Researcher: A phenylalanine stands out from a helix at this site on the target, a putative Se/S carrier protein-like domain-containing protein from Coriobacteriaceae.

The target sequence is: MLLAALRPPRPRTPHTVVSFTSTFDAMEAERLCQQAGVPGRIIPLPVEITAECGLAWSMPPDDETRAAFLAAVEGHLVPDGLYTLLV

The starting minibinder, of 72 residues, is: MHLGLSEAELDEIFQLILAGFRQGFNILSAIEAAAKKAGSKKAMKEVRRLKREFNKRFRETMKAYMELVAAN

This is the structural model for those sequences.
């Protein structure tokens, strides 16, 4: 039995990925995005990113979604960095 | 070495880790709210220390998770 044929990898597609300096900011960002209807999810911090927090926010790569994210978190937290990655 | 875990199984492990951290986040947020209500500078200093320790332990847990992923 070929194990590789039974467990195909997920395709990786472009996303805007946001890093944080603390887990508290990552959790607050998730809450704010859910309230504002900003699409995305918490993922493990990709290995390409160095940050203090091992959680990241991953969202669609379009400029409208990025702007909505920044508006939702404004005044509540300051993201550590924003990146475009295949995840 | 291969552990034989699917992407779905790895995601399930991550979701359990994340659920635990949400619980810790909620507990520390409640402690912070109580310290703010009390107006205690000593309590707020301890809250900041606890948050630093929480972040450090989370970072260590996520490093171990990523090592599990790499070993798969």

How do they meet?

Modeller: Two binder helices lie across that residue, target Phe24, its neighbours Thr23 and Met27, and a hydrophobic strand surface around Pro44 and Leu55. Every structure and effect here is computed by a model that predicts and scores the interface, and none is measured.

Researcher: Binder Leu28, in the first helix, rests against target Phe24. Relative to the start, is the leucine 28 to isoleucine variant a tighter or a looser binder?

Modeller: Far tighter, by prediction, and it becomes the parent sequence. Ile28 still meets target Phe24, but the binder shifts. Its Phe21 and Phe54 reach target Met27, and its Asn55 hydrogen-bonds to the Phe24 backbone, while some strand contact is lost. Branching closer to the backbone may seat the binder better on the target helix.

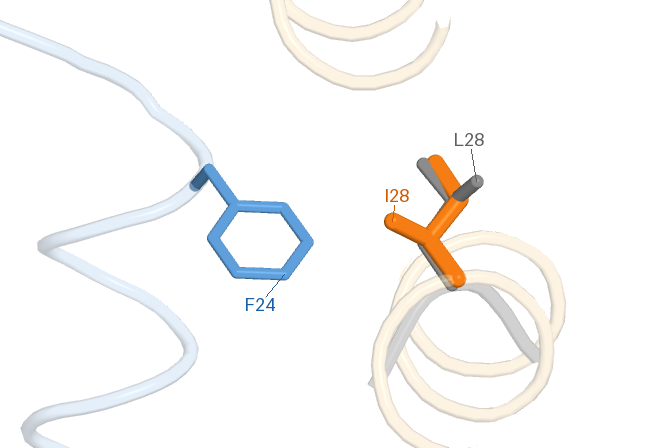
Leucine 28 to isoleucine beside target Phe24, with the old binder overlaid on the new pose, the old side chain gray, the new orange and the target blue. In every panel, a dashed line is a polar contact in that particular model; the text follows the consensus of the predictions, so the two can differ.

Researcher: Binder Arg22 forms a salt bridge with target Glu30, and binder Phe25 spans target Phe24, Met27, Glu28 and Arg31. Tell me if arginine 22 to glutamine with phenylalanine 25 to asparagine compromises binding.

Modeller: Yes, predicted binding is compromised, so the parent sequence stays. In a shifted pose, Gln22 touches target Met27 and hydrogen-bonds to Glu30, while Asn25 reaches only target Phe24. Losing the broad ring is a plausible cause, though the mutations aren't separated.

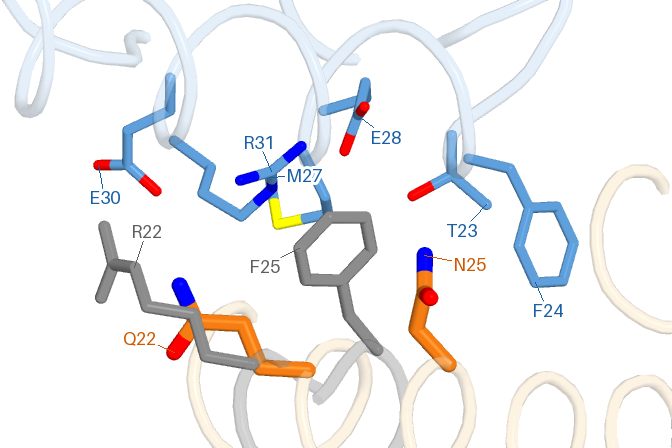
Arginine 22 to glutamine and phenylalanine 25 to asparagine, near target Phe24, Met27 and Glu30.

Researcher: True or false: changing that same ring alone, phenylalanine 25 to isoleucine, makes binding less tight.

Modeller: True, it is predicted to bind less tightly and is dropped. Ile25 keeps target Phe24 and Met27 but misses Glu28 and Arg31, and the binder moves. Hydrophobicity without the ring's reach seems insufficient.

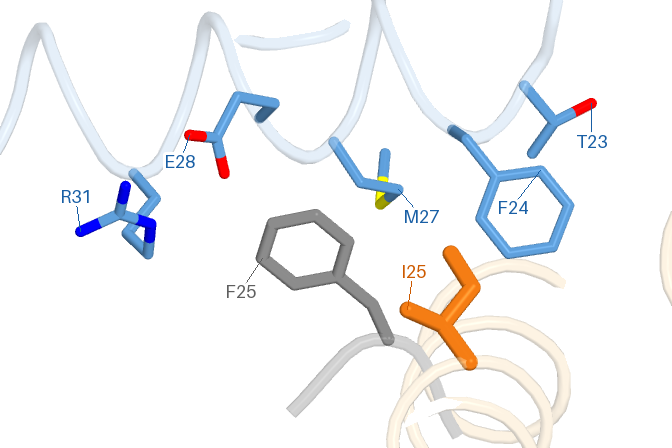
Phenylalanine 25 to isoleucine, near target Phe24, Met27, Glu28 and Arg31.

Researcher: Binder Met1, at the chain's tip, and Ile31, in the first helix, have no lasting hold on the target. Is methionine 1 to asparagine with isoleucine 31 to lysine tighter or looser?

Modeller: Tighter in the prediction, and both mutations enter the parent sequence. Neither new residue settles against the target, so the contacts don't explain the gain.

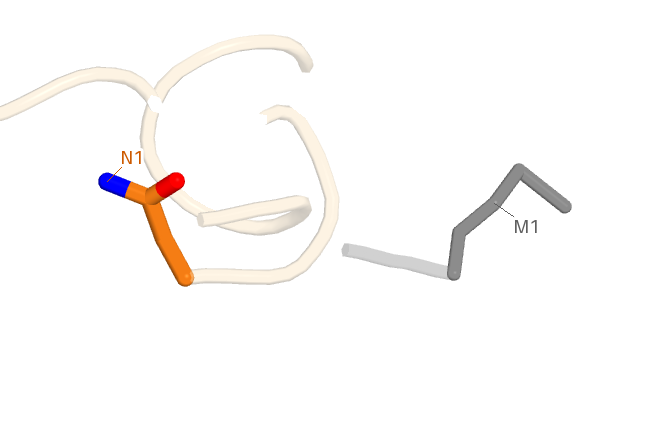
Methionine 1 to asparagine, with the old binder overlaid on the new pose and no target residue near enough to draw.

Researcher: In the binder's second helix, Lys51 lies against target Phe24, and Phe54 against target Thr23, Phe24 and Met27. Tell me if lysine 51 to tyrosine with phenylalanine 54 to leucine compromises binding.

Modeller: Yes, modelled binding suffers severely, and neither is kept. Tyr51 only grazes target Phe24, Leu54 disengages, and binder Phe25 loses target Glu28 and Arg31. The pair probably loosens the enclosure around Phe24, but neither mutation can be blamed alone.

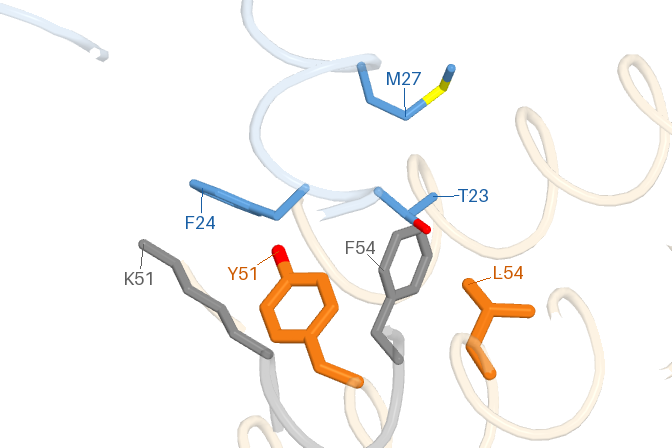
Lysine 51 to tyrosine and phenylalanine 54 to leucine, near target Thr23, Phe24 and Met27.

Researcher: Take the same two neighbours of target Phe24. True or false: lysine 51 to tryptophan with phenylalanine 54 to isoleucine binds less tightly than the parent sequence.

Modeller: True, far less tightly by prediction, so it is set aside. Neither new side chain holds the target, the pose changes, and binder Phe25 again loses target Glu28 and Arg31. A bulky ring at 51 may fit poorly alongside an aliphatic residue at 54.

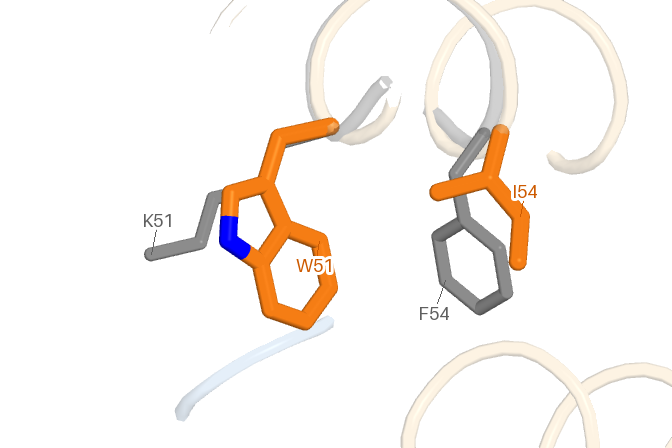
Lysine 51 to tryptophan and phenylalanine 54 to isoleucine, with the old binder overlaid on the new pose and no target residue near enough to draw.

Researcher: Binder Phe25 and Phe54 both touch target Phe24 and Met27. Is phenylalanine 25 to tyrosine with phenylalanine 54 to tyrosine tighter or looser?

Modeller: Neither; predicted affinity about matches the parent sequence, which stays. Tyr25 keeps the ring's contacts and adds a hydrogen bond to target Arg31, while Tyr54 holds target Thr23 and Phe24 but loses Met27. The changes may offset each other, or both may matter little.

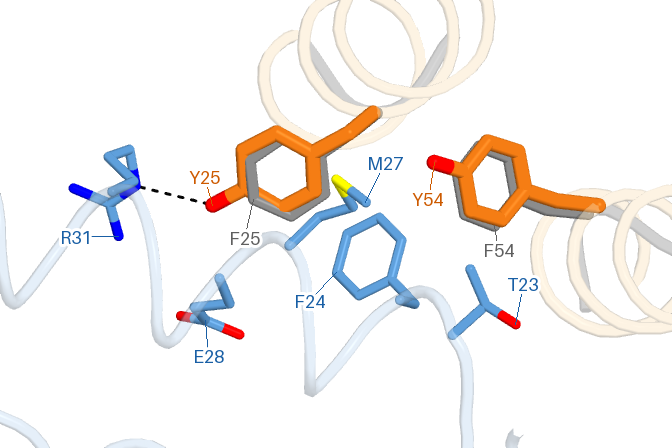
Phenylalanines 25 and 54 to tyrosine, near target Thr23, Phe24, Met27 and Arg31.

Researcher: Binder Phe14, in the first helix, covers target Ile43, Pro44 and Leu55. Tell me if phenylalanine 14 to tryptophan compromises binding.

Modeller: No, computed binding is intact, though without a gain to carry forward. Trp14 loses target Ile43 but keeps Pro44 and Leu55, a patch that apparently accepts either ring.

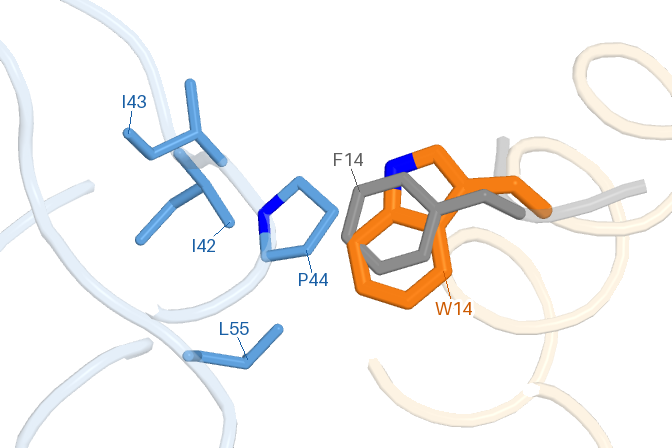
Phenylalanine 14 to tryptophan, near target Ile42, Ile43, Pro44 and Leu55.

Researcher: Binder Arg22 now touches target Met27 as well as pairing with Glu30. True or false: the arginine 22 to histidine variant binds less tightly.

Modeller: False; predicted binding is roughly equal, and arginine stays. His22 still touches target Met27 and hydrogen-bonds to Glu30, suggesting that a salt bridge is optional.

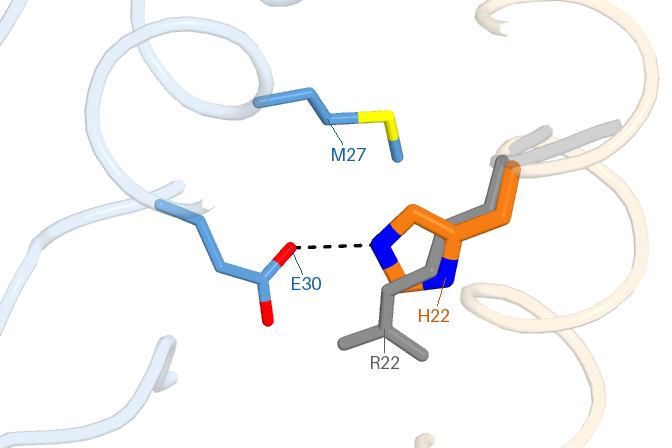
Arginine 22 to histidine, near target Met27 and Glu30.

Researcher: Binder Ile28 and Lys51 both flank target Phe24. Is isoleucine 28 to leucine with lysine 51 to glycine tighter or looser?

Modeller: Far looser in the model, so the parent sequence stands. Both positions let go of target Phe24, and binder Phe25 slips off target Glu28 and Arg31. Undoing the earlier isoleucine gain probably contributes, and glycine may add to the cost by removing a side chain.

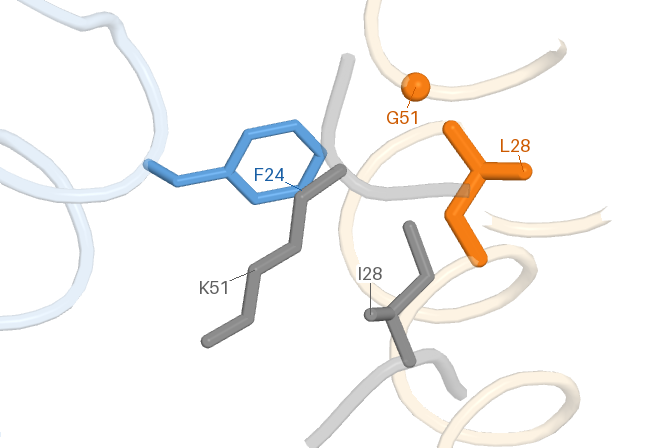
Isoleucine 28 to leucine and lysine 51 to glycine, beside target Phe24.

Researcher: Binder Phe58, in the second helix, sits on target Thr23 and Leu55, while binder Phe25 lies along the target helix. Tell me if phenylalanine 25 to tyrosine with phenylalanine 58 to glycine compromises binding.

Modeller: It doesn't; it strengthens predicted binding, and this becomes the parent sequence. Tyr25 hydrogen-bonds to target Arg31. Gly58 hardly reaches target Thr23, but binder Phe21 now meets target Thr23 and Leu55. Removing one ring may let another settle in. Tyr25 brings no net gain in its earlier pairing, so the credit stays with the combination.

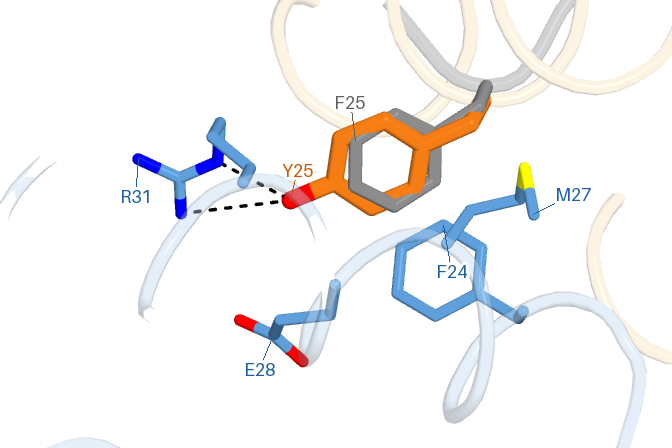
Phenylalanine 25 to tyrosine, near target Phe24, Met27, Glu28 and Arg31.

Researcher: Binder Phe54 now contacts target Thr23 and Phe24. True or false: the phenylalanine 54 to asparagine variant binds less tightly.

Modeller: False; modelled binding is about equal, and the parent sequence is unchanged. Asn54 merely brushes those residues, so the ring seems dispensable in this background. That cautions against blaming position 54 alone for the earlier paired losses.

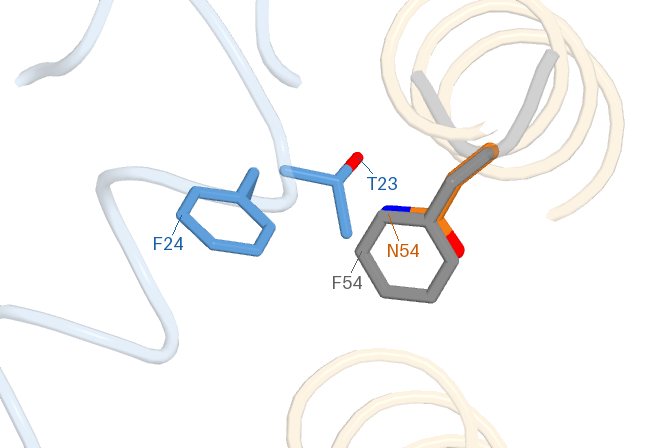
Phenylalanine 54 to asparagine, near target Thr23 and Phe24.

Researcher: Binder Met66, late in the second helix, skims target Pro44, Leu45 and Val47. Is methionine 66 to tryptophan tighter or looser?

Modeller: Neither; expected affinity is similar, and methionine stays. Trp66 lies against target Pro44 and Val47, but extra packing at this edge appears to add little.

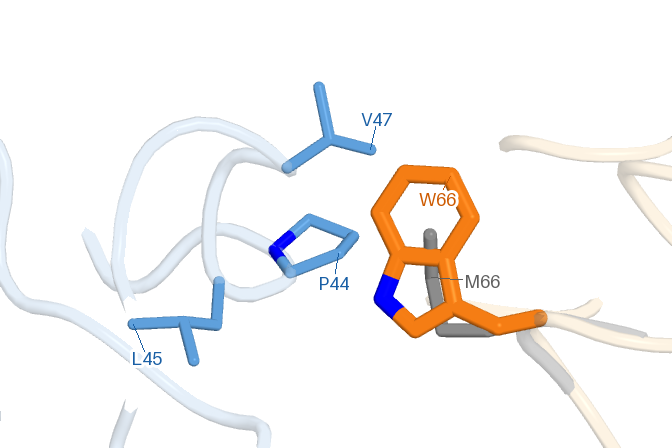
Methionine 66 to tryptophan, near target Pro44, Leu45 and Val47.

Researcher: Tell me if arginine 22 to asparagine, replacing the binder's salt-bridge partner for target Glu30, compromises binding.

Modeller: No, predicted binding holds level, and the parent sequence stays. Asn22 hydrogen-bonds to target Glu30, so a short neutral donor seems sufficient.

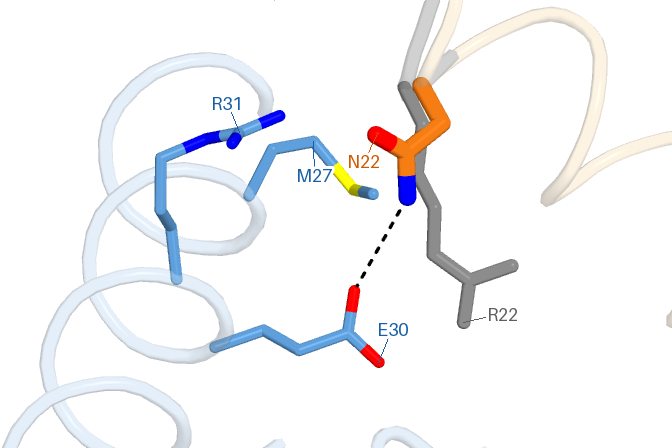
Arginine 22 to asparagine, near target Met27, Glu30 and Arg31.

Researcher: Binder Phe21 touches target Thr23, Met27 and Leu55, and binder Tyr25 hydrogen-bonds to target Arg31. True or false: phenylalanine 21 to alanine with tyrosine 25 to phenylalanine binds less tightly.

Modeller: False; computed binding is much the same, and neither is adopted. Ala21 keeps only target Met27, Phe25 preserves the ring's packing, and binder Asn26 now hydrogen-bonds to target Arg31, perhaps compensating. This weakens the idea that Phe21 explains the earlier gain.

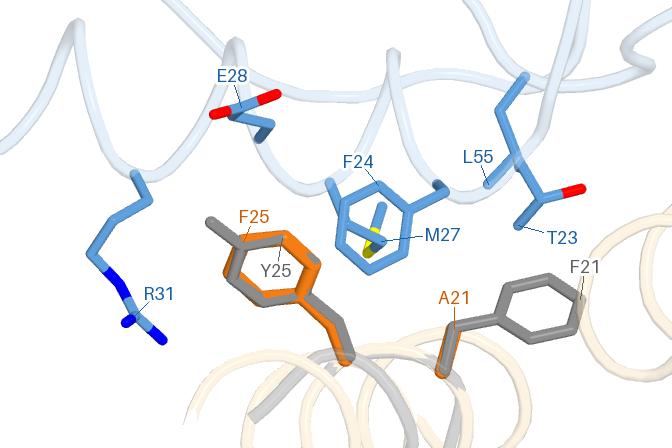
Phenylalanine 21 to alanine and tyrosine 25 to phenylalanine, near target Thr23, Met27, Arg31 and Leu55.

Researcher: Binder Arg22 pairs with target Glu30, and binder Met66 lightly touches the region of target Leu45. Is arginine 22 to glutamine with methionine 66 to glutamine tighter or looser?

Modeller: Neither, by prediction, so the parent sequence remains. Gln22 hydrogen-bonds to target Glu30, and Gln66 to the backbone of target Leu45. Both positions appear to tolerate a neutral amide.

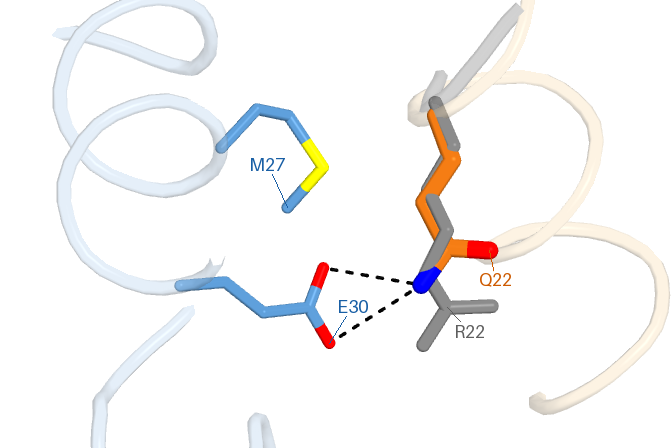
Arginine 22 to glutamine, near target Met27 and Glu30.

Researcher: Tell me if tyrosine 25 to phenylalanine, at the hydrogen bond to target Arg31, compromises binding when joined by methionine 66 to phenylalanine, beside target Pro44.

Modeller: No, modelled binding is about unchanged, and neither is kept. Phe25 retains its packing, binder Asn26 again bonds to target Arg31, and Phe66 meets target Pro44, Leu45 and Gly54. The ring at 25 probably matters more than its hydroxyl.

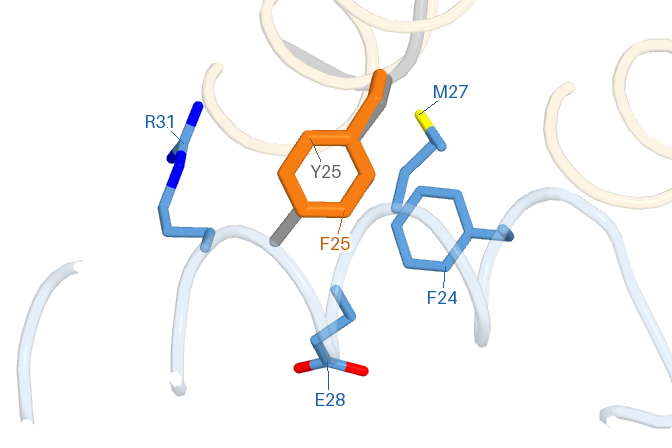
Tyrosine 25 to phenylalanine, near target Phe24, Met27, Glu28 and Arg31.

Researcher: Binder Arg59 leans on target Glu52, and binder Phe21 on target Thr23, Met27 and Leu55. True or false: phenylalanine 21 to alanine with arginine 59 to lysine binds less tightly.

Modeller: False; predicted binding is comparable, and the parent sequence stays. Ala21 again touches only target Met27, while Lys59 forms a salt bridge with target Glu52. The ring at 21 looks expendable, though compensation is possible.

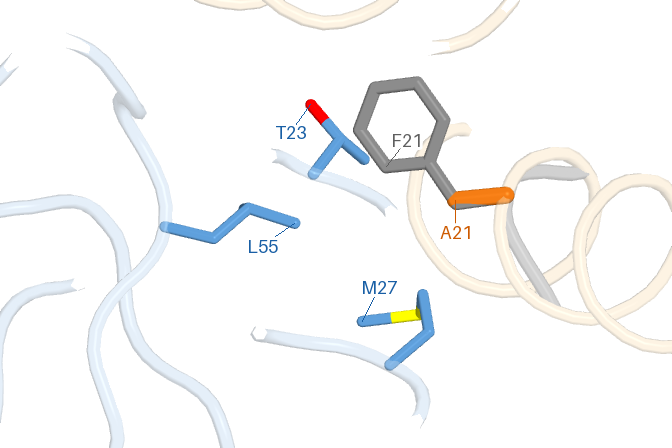
Phenylalanine 21 to alanine, near target Thr23, Met27 and Leu55.

Researcher: Binder Arg22 pairs with target Glu30, and binder Lys51 borders target Phe24. Is arginine 22 to lysine with lysine 51 to threonine tighter or looser?

Modeller: Neither; expected affinity is close to that of the parent sequence, which is retained. Lys22 keeps the salt bridge and Thr51 still meets target Phe24, suggesting that contact matters more than charge at 51.

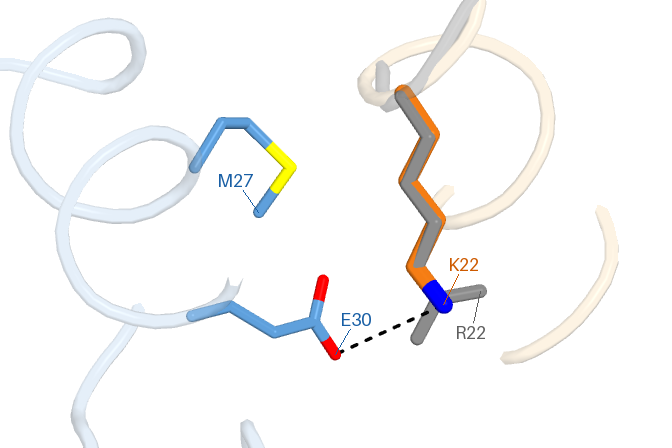
Arginine 22 to lysine, near target Met27 and Glu30.

Researcher: Which design ranks best overall?

Modeller: The one carrying Asn1, Tyr25, Ile28, Lys31 and Gly58. Its predicted binding is far better than the start's, and its interface is modelled with confidence.

Its sequence is: NHLGLSEAELDEIFQLILAGFRQGYNIISAKEAAAKKAGSKKAMKEVRRLKREFNKRGRETMKAYMELVAAN

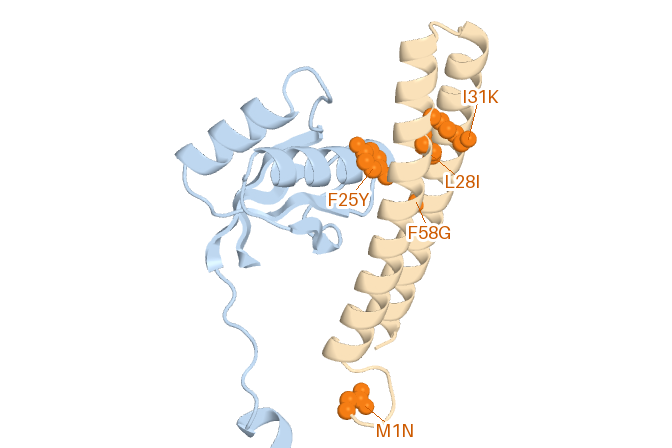
The whole final complex, with the target pale blue, the binder pale orange and side chains that differ from the start as orange spheres.

Researcher: What does this target want from a binder?

Modeller: The predictions favor a close hydrophobic fit around target Phe24 and Met27. The clearest binder preferences are isoleucine over leucine at 28, and phenylalanine or tyrosine at 25, reaching target Glu28 and Arg31. Every variant with weaker predicted binding loses that reach. Glycine at 58 is favored together with Tyr25, and Asn1 together with Lys31.

Binder position 51 accepts lysine or threonine against target Phe24, position 14 takes either ring tested against the strands, and position 22 takes various hydrogen-bond donors for target Glu30. Binder Leu18, Met62 and Tyr65 supply further packing and Asn55 bonds to the target backbone, but their importance is untested.

The predictions argue against smaller, nonaromatic residues at binder position 25, and against stripping contact with target Phe24 from position 51 together with 28 or 54. They offer no reward for extra bulk at 66.